Design review of a minibinder against copper resistance protein CopC

The target is copper resistance protein CopC from a Gammaproteobacteria bacterium.

Target sequence: MKSKSFLRFPAVLATLIVSLAAYAHTPLKTSSPAADSTVAQASAIEVEFNGPVRLVRLQVMQGEVEIPTEFSMNPEPVAAYRIDAPDIPAGKITVEWAAIGADGHTLTDTFSFTVDPNAAATAGN

Starting binder sequence: SEELAELERSKKRTVKKFQNAASAIVDRIDAARRAGGPAADAEIEELDQQRQQLMADFAEFSEAYKQERRRILQ

Modelled complex:
């Protein structure tokens, strides 16, 4: 029996799943390289938040190997950070970060991107 | 100048110490949130106090660094 009522149950469940996923979203407004993107190369990490934060950790990882960065904690909370990292290798890269919001709330998350020197579609400078 | 270079090296070392301390406080707060319960809530409150003090100390350090840099460049 494939009634209209039966078909609606899957749609409602899918809506709830999407809503639940929204609760798990990151506070990061944008990044460069963008999360889940592929770029030909990367020599810096840029992150932008919805408001001023104090970024206290930014680590660039490939697997268990930490890639050196020039991250330095800013004297003032700001909404946007650019961290030089000239030695990011090809492959999957994970950025792990921690911040303190203007209200003192702590924030941690990760995002990943891929460096593929053969990528032609993304200007991921 | 050699004096400016020494200031920048000293600043880098001190900022790194503040970064490591701040990063550790954030990690301890996250771990306590995952654990939950009254003991964890009490630990988070204490860690929030430590975080506030650390940020105040970093702001003070940052102002001292700016003043010294201006002095050297003047």
């Amino acid at each position: 029996m494939k009634s209209k009522s039966f078909l609606r149950f899957p749609a409602v469940l899918a809506t709830l799943i999407v809503s639940l996923a929204a609760y798990a979203h990151t506070p990061l407004k944008t990044s460069s390289p963008a999360a889940d993107s592929t770029v030909a190369q990367a020599s810096a990490i840029e992150v932008e938040f919805n408001g001023p934060v104090r970024l206290v950790r930014l680590q660039v990882m490939q697997g268990e190997v930490e890639i050196p960065t020039e991250f330095s904690m800013n004297p003032e909370p700001v909404a946007a950070y650019r961290i030089d990292a000239p030695d990011i290798p090809a492959g999957k890269i994970t950025v792990e970060w921690a911040a303190i919001g203007a209200d003192g709330h702590t924030l941690t998350d990760t995002f990943s991107f891929t460096v593929d020197p053969n990528a032609a579609a993304t200007a991921g400078n | 100048s050699e004096e400016l270079a020494e200031l920048e090296r000293s600043k880098k070392r001190t900022v790194k110490k503040f970064q490591n301390a701040a990063s550790a406080i954030v990690d301890r707060i996250d771990a306590a949130r995952r654990a939950g319960g009254p003991a964890a809530d009490a630990e988070i409150e204490e860690l929030d106090q430590q975080r506030q003090q650390l940020m105040a100390d970093f702001a003070e350090f940052s102002e001292a660094y700016k003043q010294e840099r201006r002095r050297i460049l003047q």

All structures and outcomes here are computed predictions of the binding interface, and none is measured.

1. The S23F, V26S, F58D variant is predicted to bind far more weakly than the starting design, our first baseline. On binder helix 1, F23 trades a hydrogen bond to target R57 for contact with target V56, A98 and T106, while S26 keeps target I100, leaves T106 and bonds to the G104 backbone. On helix 2, D58 retains only M73 of the target's M73, N74 and P75. The binder adopts a different pose, and no single mutation can be blamed.

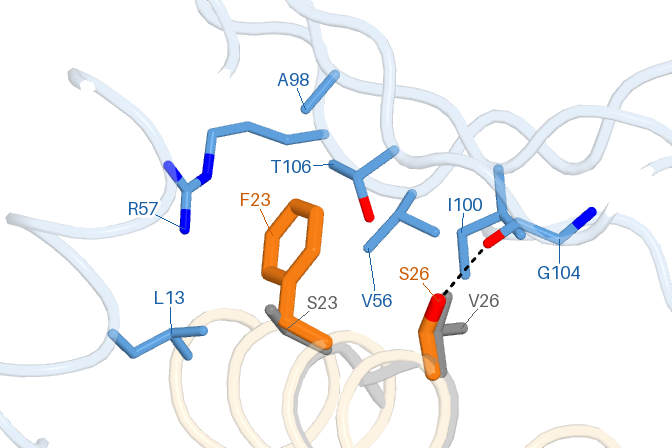
V26S and S23F near target V56, R57, I100 and G104, with the old binder laid onto the new pose, old side chains in gray, new ones in orange and target residues in blue. These views use one predicted model apiece and draw its polar contacts as dashes; the text counts only contacts that most of the models share.

2. S23D is likely a major setback. The serine hydrogen-bonds to target R57, whereas the aspartate only grazes it and V56, despite its complementary charge. Binder V26 also loses target I100, and binder D30 and R33 lose their bonds to target T108 and T106. This suggests that a very small side chain here helps seat helix 1.

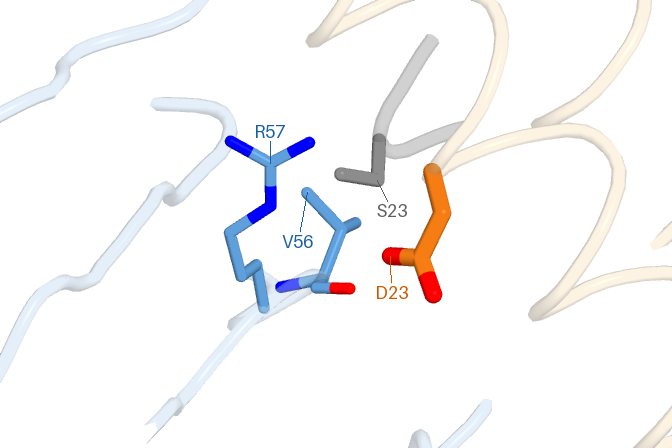
S23D beside target V56 and R57.

3. D30Q and M55Q, when placed in the baseline, favorably shift predicted binding. Binder D30 bonds to target T108 alone, while the longer, neutral Q30 bonds to T106 as well and rests against T108. Binder R33 gains a bond to the target T106 backbone. On helix 2, Q55 keeps target R54 but gives up I100. The richer bonding along the threonines may explain the gain, though neither mutation is isolated. Both carry forward.

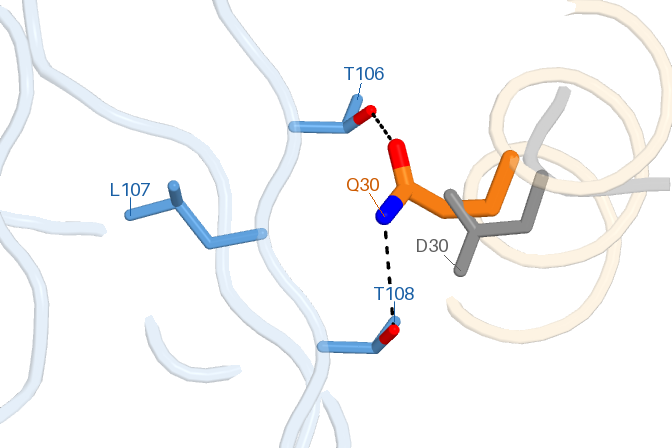
D30Q with target T106, L107 and T108.

4. The F18M, R33Y variant is expected to bind much more weakly than the baseline. Binder position 18 only brushes target M73 with either side chain. Y33, however, finds no stable partner in place of the arginine's bonds to target T106, which makes it the likelier cause. The pose shifts, and binder Q55 leaves target R54.

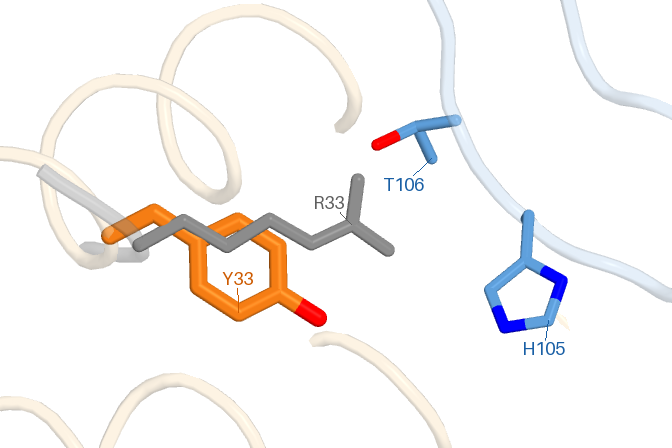
R33Y near target H105 and T106.

5. Q19E with D27W and S62I is likely a large step back. In the baseline, binder Q19 lies along target F71, S72 and M73 and bonds to the M73 backbone, binder D27 forms a salt bridge with target R57, and binder S62 meets target P75. The variant cannot be placed reliably, so its contacts cannot show which change matters most.

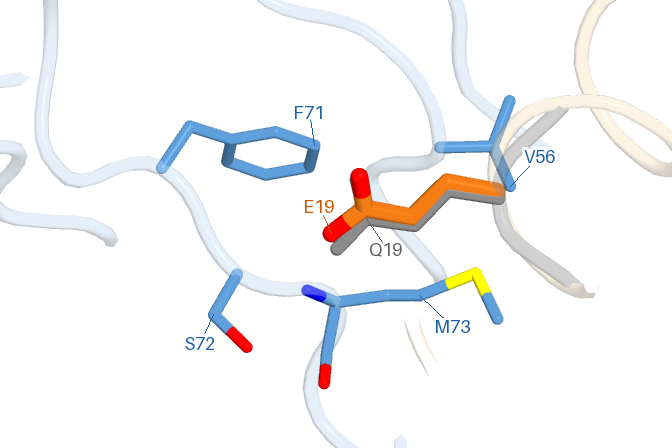
Q19E near target F71, S72 and M73, with the variant laid onto the earlier design's pose.

6. I29Q and Q30T, added to the baseline, shift predicted binding sharply for the worse. Binder Q29 still leans on target T106 as the isoleucine does, but T30 hardly reaches target T106 or T108, and binder R33 loses its bond to the T106 backbone. Threonine may be too short to replace the glutamine's bonds, although I29Q could share the cost.

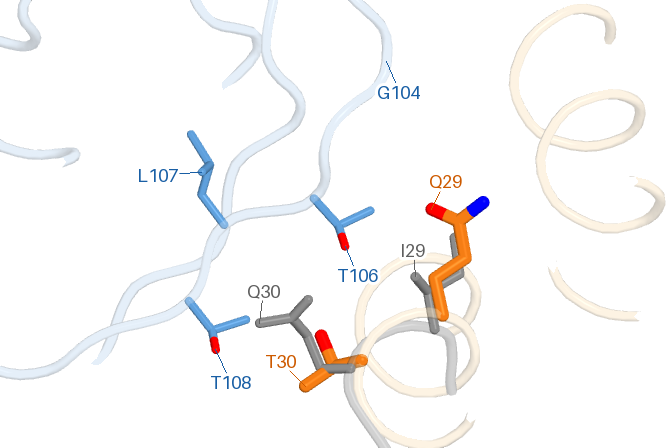
Q30T and I29Q beside target T106, L107 and T108.

7. The Q30F variant is predicted to show far weaker binding than the baseline. The ring contacts target R57, E96 and T108 but cannot make the amide's hydrogen bonds. The pose shifts, with binder R33 losing target T106 and binder V26 losing target I100. Added bulk seems a poor substitute for polar bonds to the threonines.

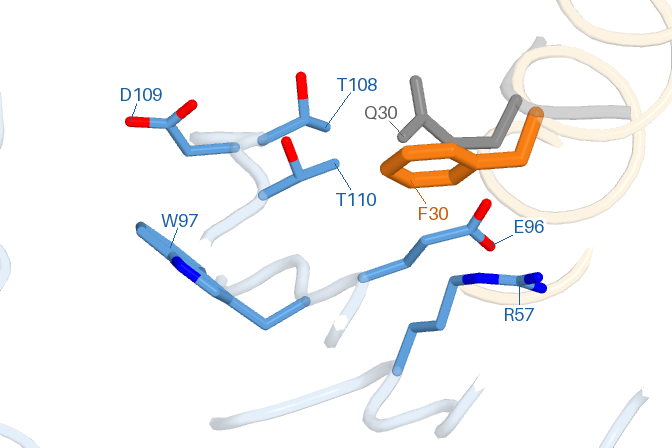
Q30F near target R57, E96 and T108, with the old binder laid onto the new pose.

8. V15E with A22F and V26I is likely a wash. Binder E15 turns a marginal contact into a hydrogen bond to target S72, F22 extends from target V56 to M73 and I100, and I26 keeps the valine's target partners A98, I100 and T106. Losses elsewhere may offset the gains: binder Q19 gives up target S72 and its M73 backbone bond, and binder Q55 leaves target R54. The baseline stays.

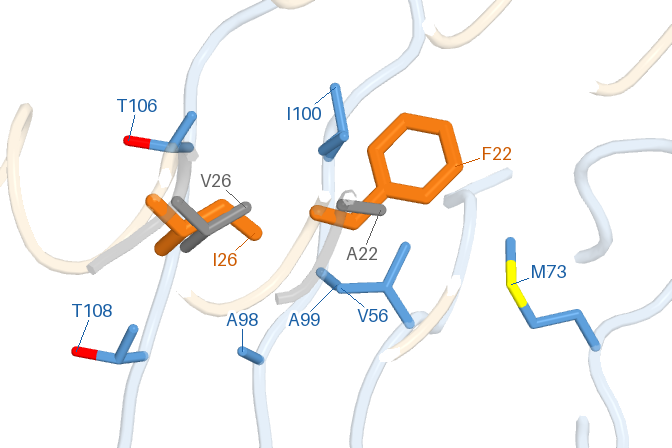
V26I and A22F among target V56, M73, A98, I100 and T106.

9. V26M and R33S, when placed in the baseline, strongly disfavor predicted binding. They replace a compact valine seated against target A98, I100 and T106, and an arginine bonded to T106. Serine plausibly lacks the reach, but no dependable binding arrangement emerges to confirm this.

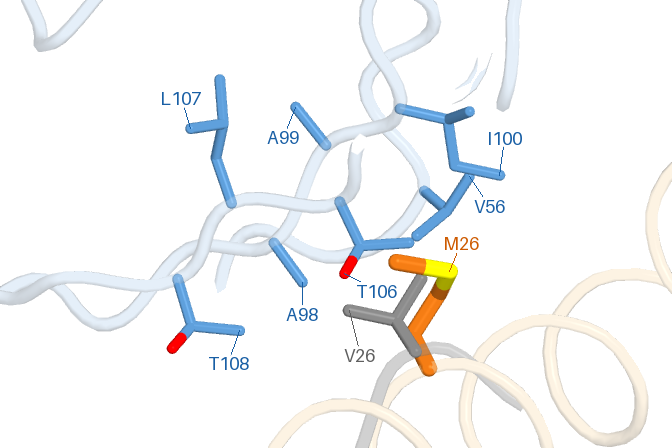
V26M near target A98, I100 and T106, with the variant laid onto the earlier design's pose.

10. The S23N, V26I, Q30E variant is predicted to bind far more weakly than the baseline. Binder N23 keeps the bond to target R57 and adds one to the V56 backbone, but I26 loses target I100 and E30 only skims target T108. Binder R33 loses its backbone bond to target T106, Q19 leaves target S72, and Q55 moves from target R54 to I100. The lost threonine bonds echo designs 6 and 7, though their share is uncertain.

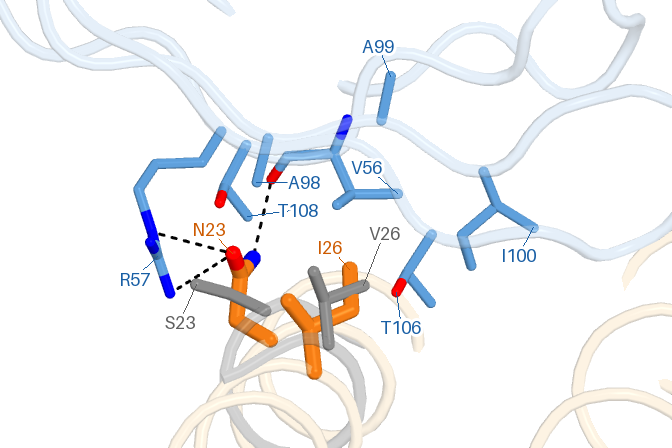
V26I and S23N with target V56, R57, A98 and T106.

11. R33F is likely a severe setback. Phenylalanine cannot donate the arginine's hydrogen bonds to target T106, and the prediction settles on no trustworthy pose. Because this mutation stands alone, it supports the loss of binder R33 as a cause in designs 4 and 9.

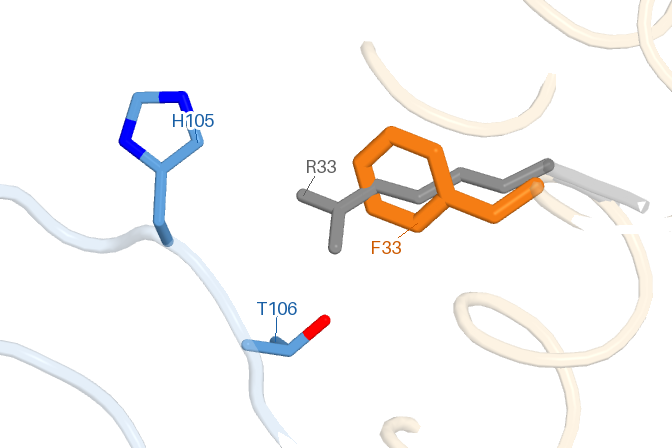
R33F near target H105 and T106, with the variant laid onto the earlier design's pose.

12. R51M, introduced into the baseline, shifts predicted binding favorably. This helix 2 position gives up target G104, including a backbone bond, keeps I100 and gains V56. Binder D48 now touches and bonds to target H105. Meanwhile binder V26 trades target I100 and T106 for R57, and binder A22 leaves target V56. An uncharged, flexible chain probably suits this hydrophobic patch better than arginine. R51M carries forward.

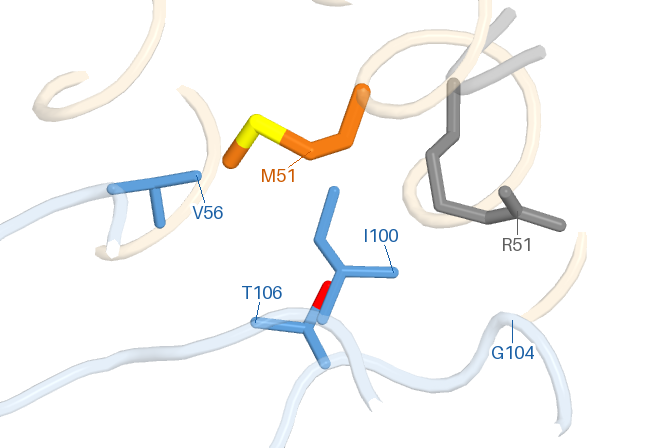
R51M among target V56, I100, G104 and T106.

13. The M51Y, A59H variant is expected to bind much more weakly than the new baseline. Binder Y51 keeps target I100 but swaps V56 for R54, while position 59 moves from grazing target P75 to grazing E76. Binder A22 and V26 recover their earlier contacts, yet binder R33 loses its bond to the target T106 backbone and D48 its bond to target H105. The bulky ring may be disturbing that network.

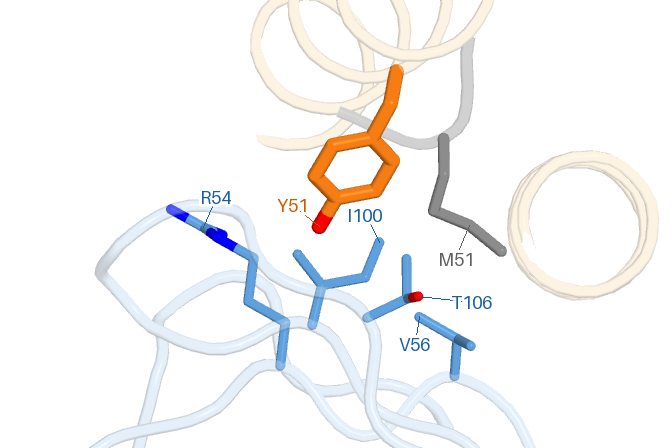
M51Y with target R54, V56 and I100.

14. V26E with I29T is likely a substantial setback. In the baseline, binder V26 sits against target R57 and A98, and I29 against target T106. Making both polar plausibly spoils the nonpolar face of helix 1, but the variant has no reliable placement from which to judge.

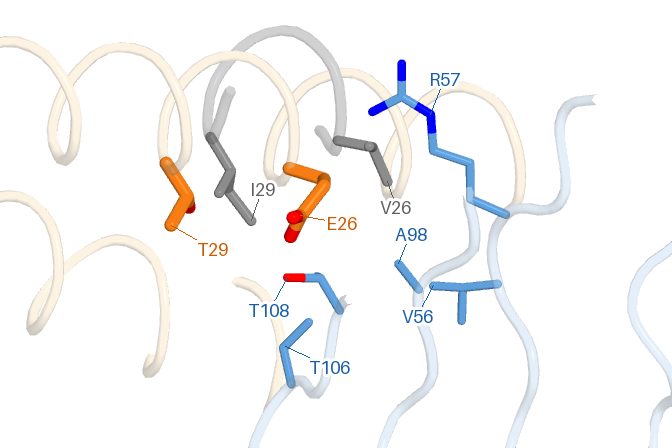
V26E and I29T near target R57, A98 and T106.

15. D48V, when placed in the baseline, shifts predicted binding very unfavorably. The aspartate on helix 2 hydrogen-bonds to target H105 and T106, including the T106 backbone, while valine holds no consistent contact. Binder M51, Q52 and Q55 also lose target V56, G104 and R54, respectively. Gains elsewhere, including a salt bridge from binder K66 to target E76, do not compensate, suggesting that position 48 is a polar anchor.

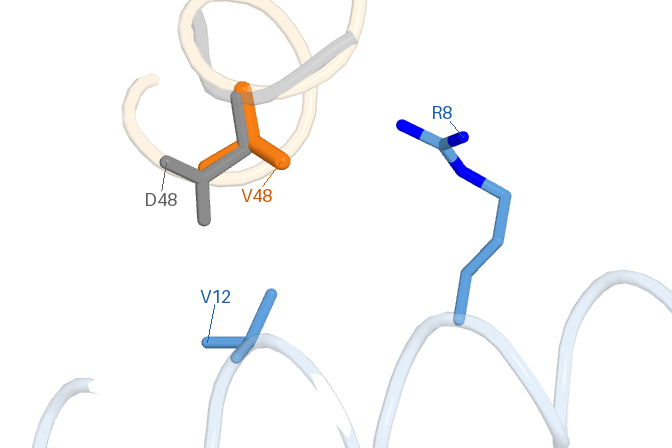
D48V with target R8 and V12, the old binder laid onto the new pose.

16. The D48E, Q55N, A59H variant is predicted to show stronger binding than the baseline. Binder E48 keeps the bonds to target T106 and lies against both H105 and T106, though the H105 bond goes. Binder N55 now hydrogen-bonds to target R54, keeping I100 but not V56, and H59 only brushes R54. Target V56 regains binder A22 and loses M51, binder F58 reaches target R54, and binder E63 nears the like-charged target E76. Credit cannot be divided, and all three mutations carry forward. The presence of A59H here points to M51Y as the problem in design 13.

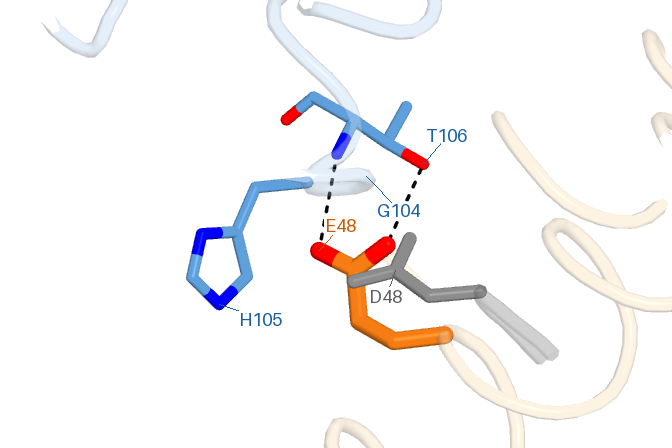
D48E beside target G104, H105 and T106.

17. S23T with R33Q and E48P is likely a heavy loss. Binder T23 loses the serine's bonds to target R57, and neither Q33 nor P48 maintains contact, so both helices give up bonds to target T106. Binder Q19 and Q30 also slip from target S72 and T108. Proline may additionally strain helix 2.

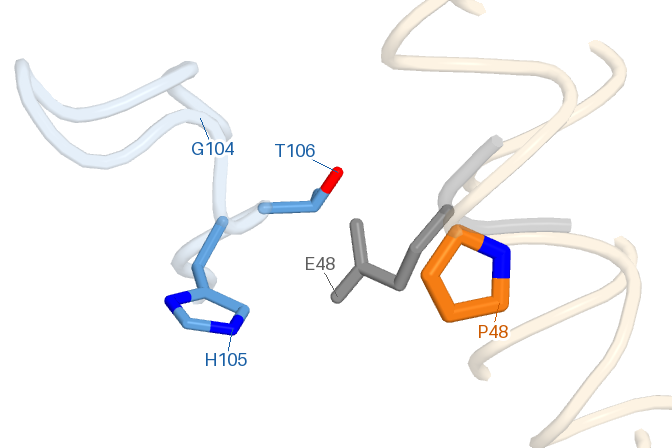
E48P near target G104, H105 and T106.

18. M51Q, when placed in the baseline, leaves predicted binding about where it is. Glutamine rests on target I100 as methionine does, and binder Q19 loses target S72. The position apparently accepts a neutral, flexible chain without requiring a hydrophobic one. M51 stays.

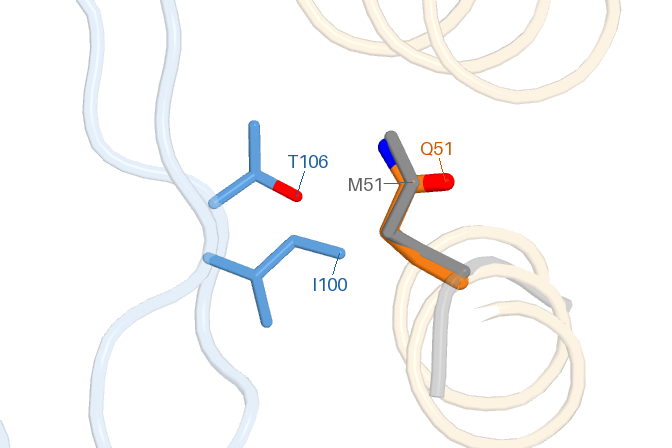
M51Q with target I100 and T106.

The best design overall is design 16, which differs from the start by D30Q, D48E, R51M, M55N and A59H. It is predicted to bind far better than the starting binder, and its interface is modelled with confidence.

Final binder sequence: SEELAELERSKKRTVKKFQNAASAIVDRIQAARRAGGPAADAEIEELEQQMQQLNADFHEFSEAYKQERRRILQ

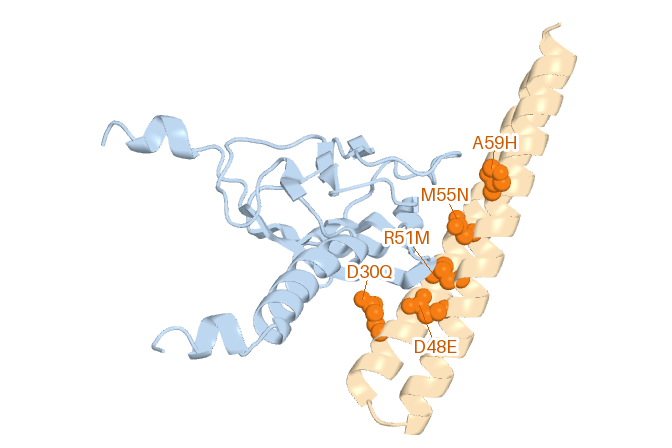
The whole final complex, with the target in pale blue, the binder in pale orange and side chains that differ from the start as orange spheres.

The predictions favor a binder that meets the target strand from H105 to T108 with polar side chains from both helices: glutamine at binder position 30, arginine at 33 and a carboxylate at 48. A lone nonpolar replacement at each (Q30F, R33F, D48V) carries a large predicted cost.

Around target V56, R57, A98 and I100, they favor modest side chains. Binder S23 and D27 engage R57, with compact V26 alongside. Every design that replaces S23 fares much worse, though only S23D is isolated. Binder position 51 does best with methionine or glutamine against target I100. The best design also holds target R54 with binder N55, and the target loop from F71 to P75 with binder Q19, F58 and S62, although none of these is tested alone.

The predictions argue against aromatic rings at binder positions 30 and 33, and probably 51, and more tentatively against polar residues at 26. New contacts elsewhere deserve caution whenever they come at the expense of hydrogen bonds to target T106.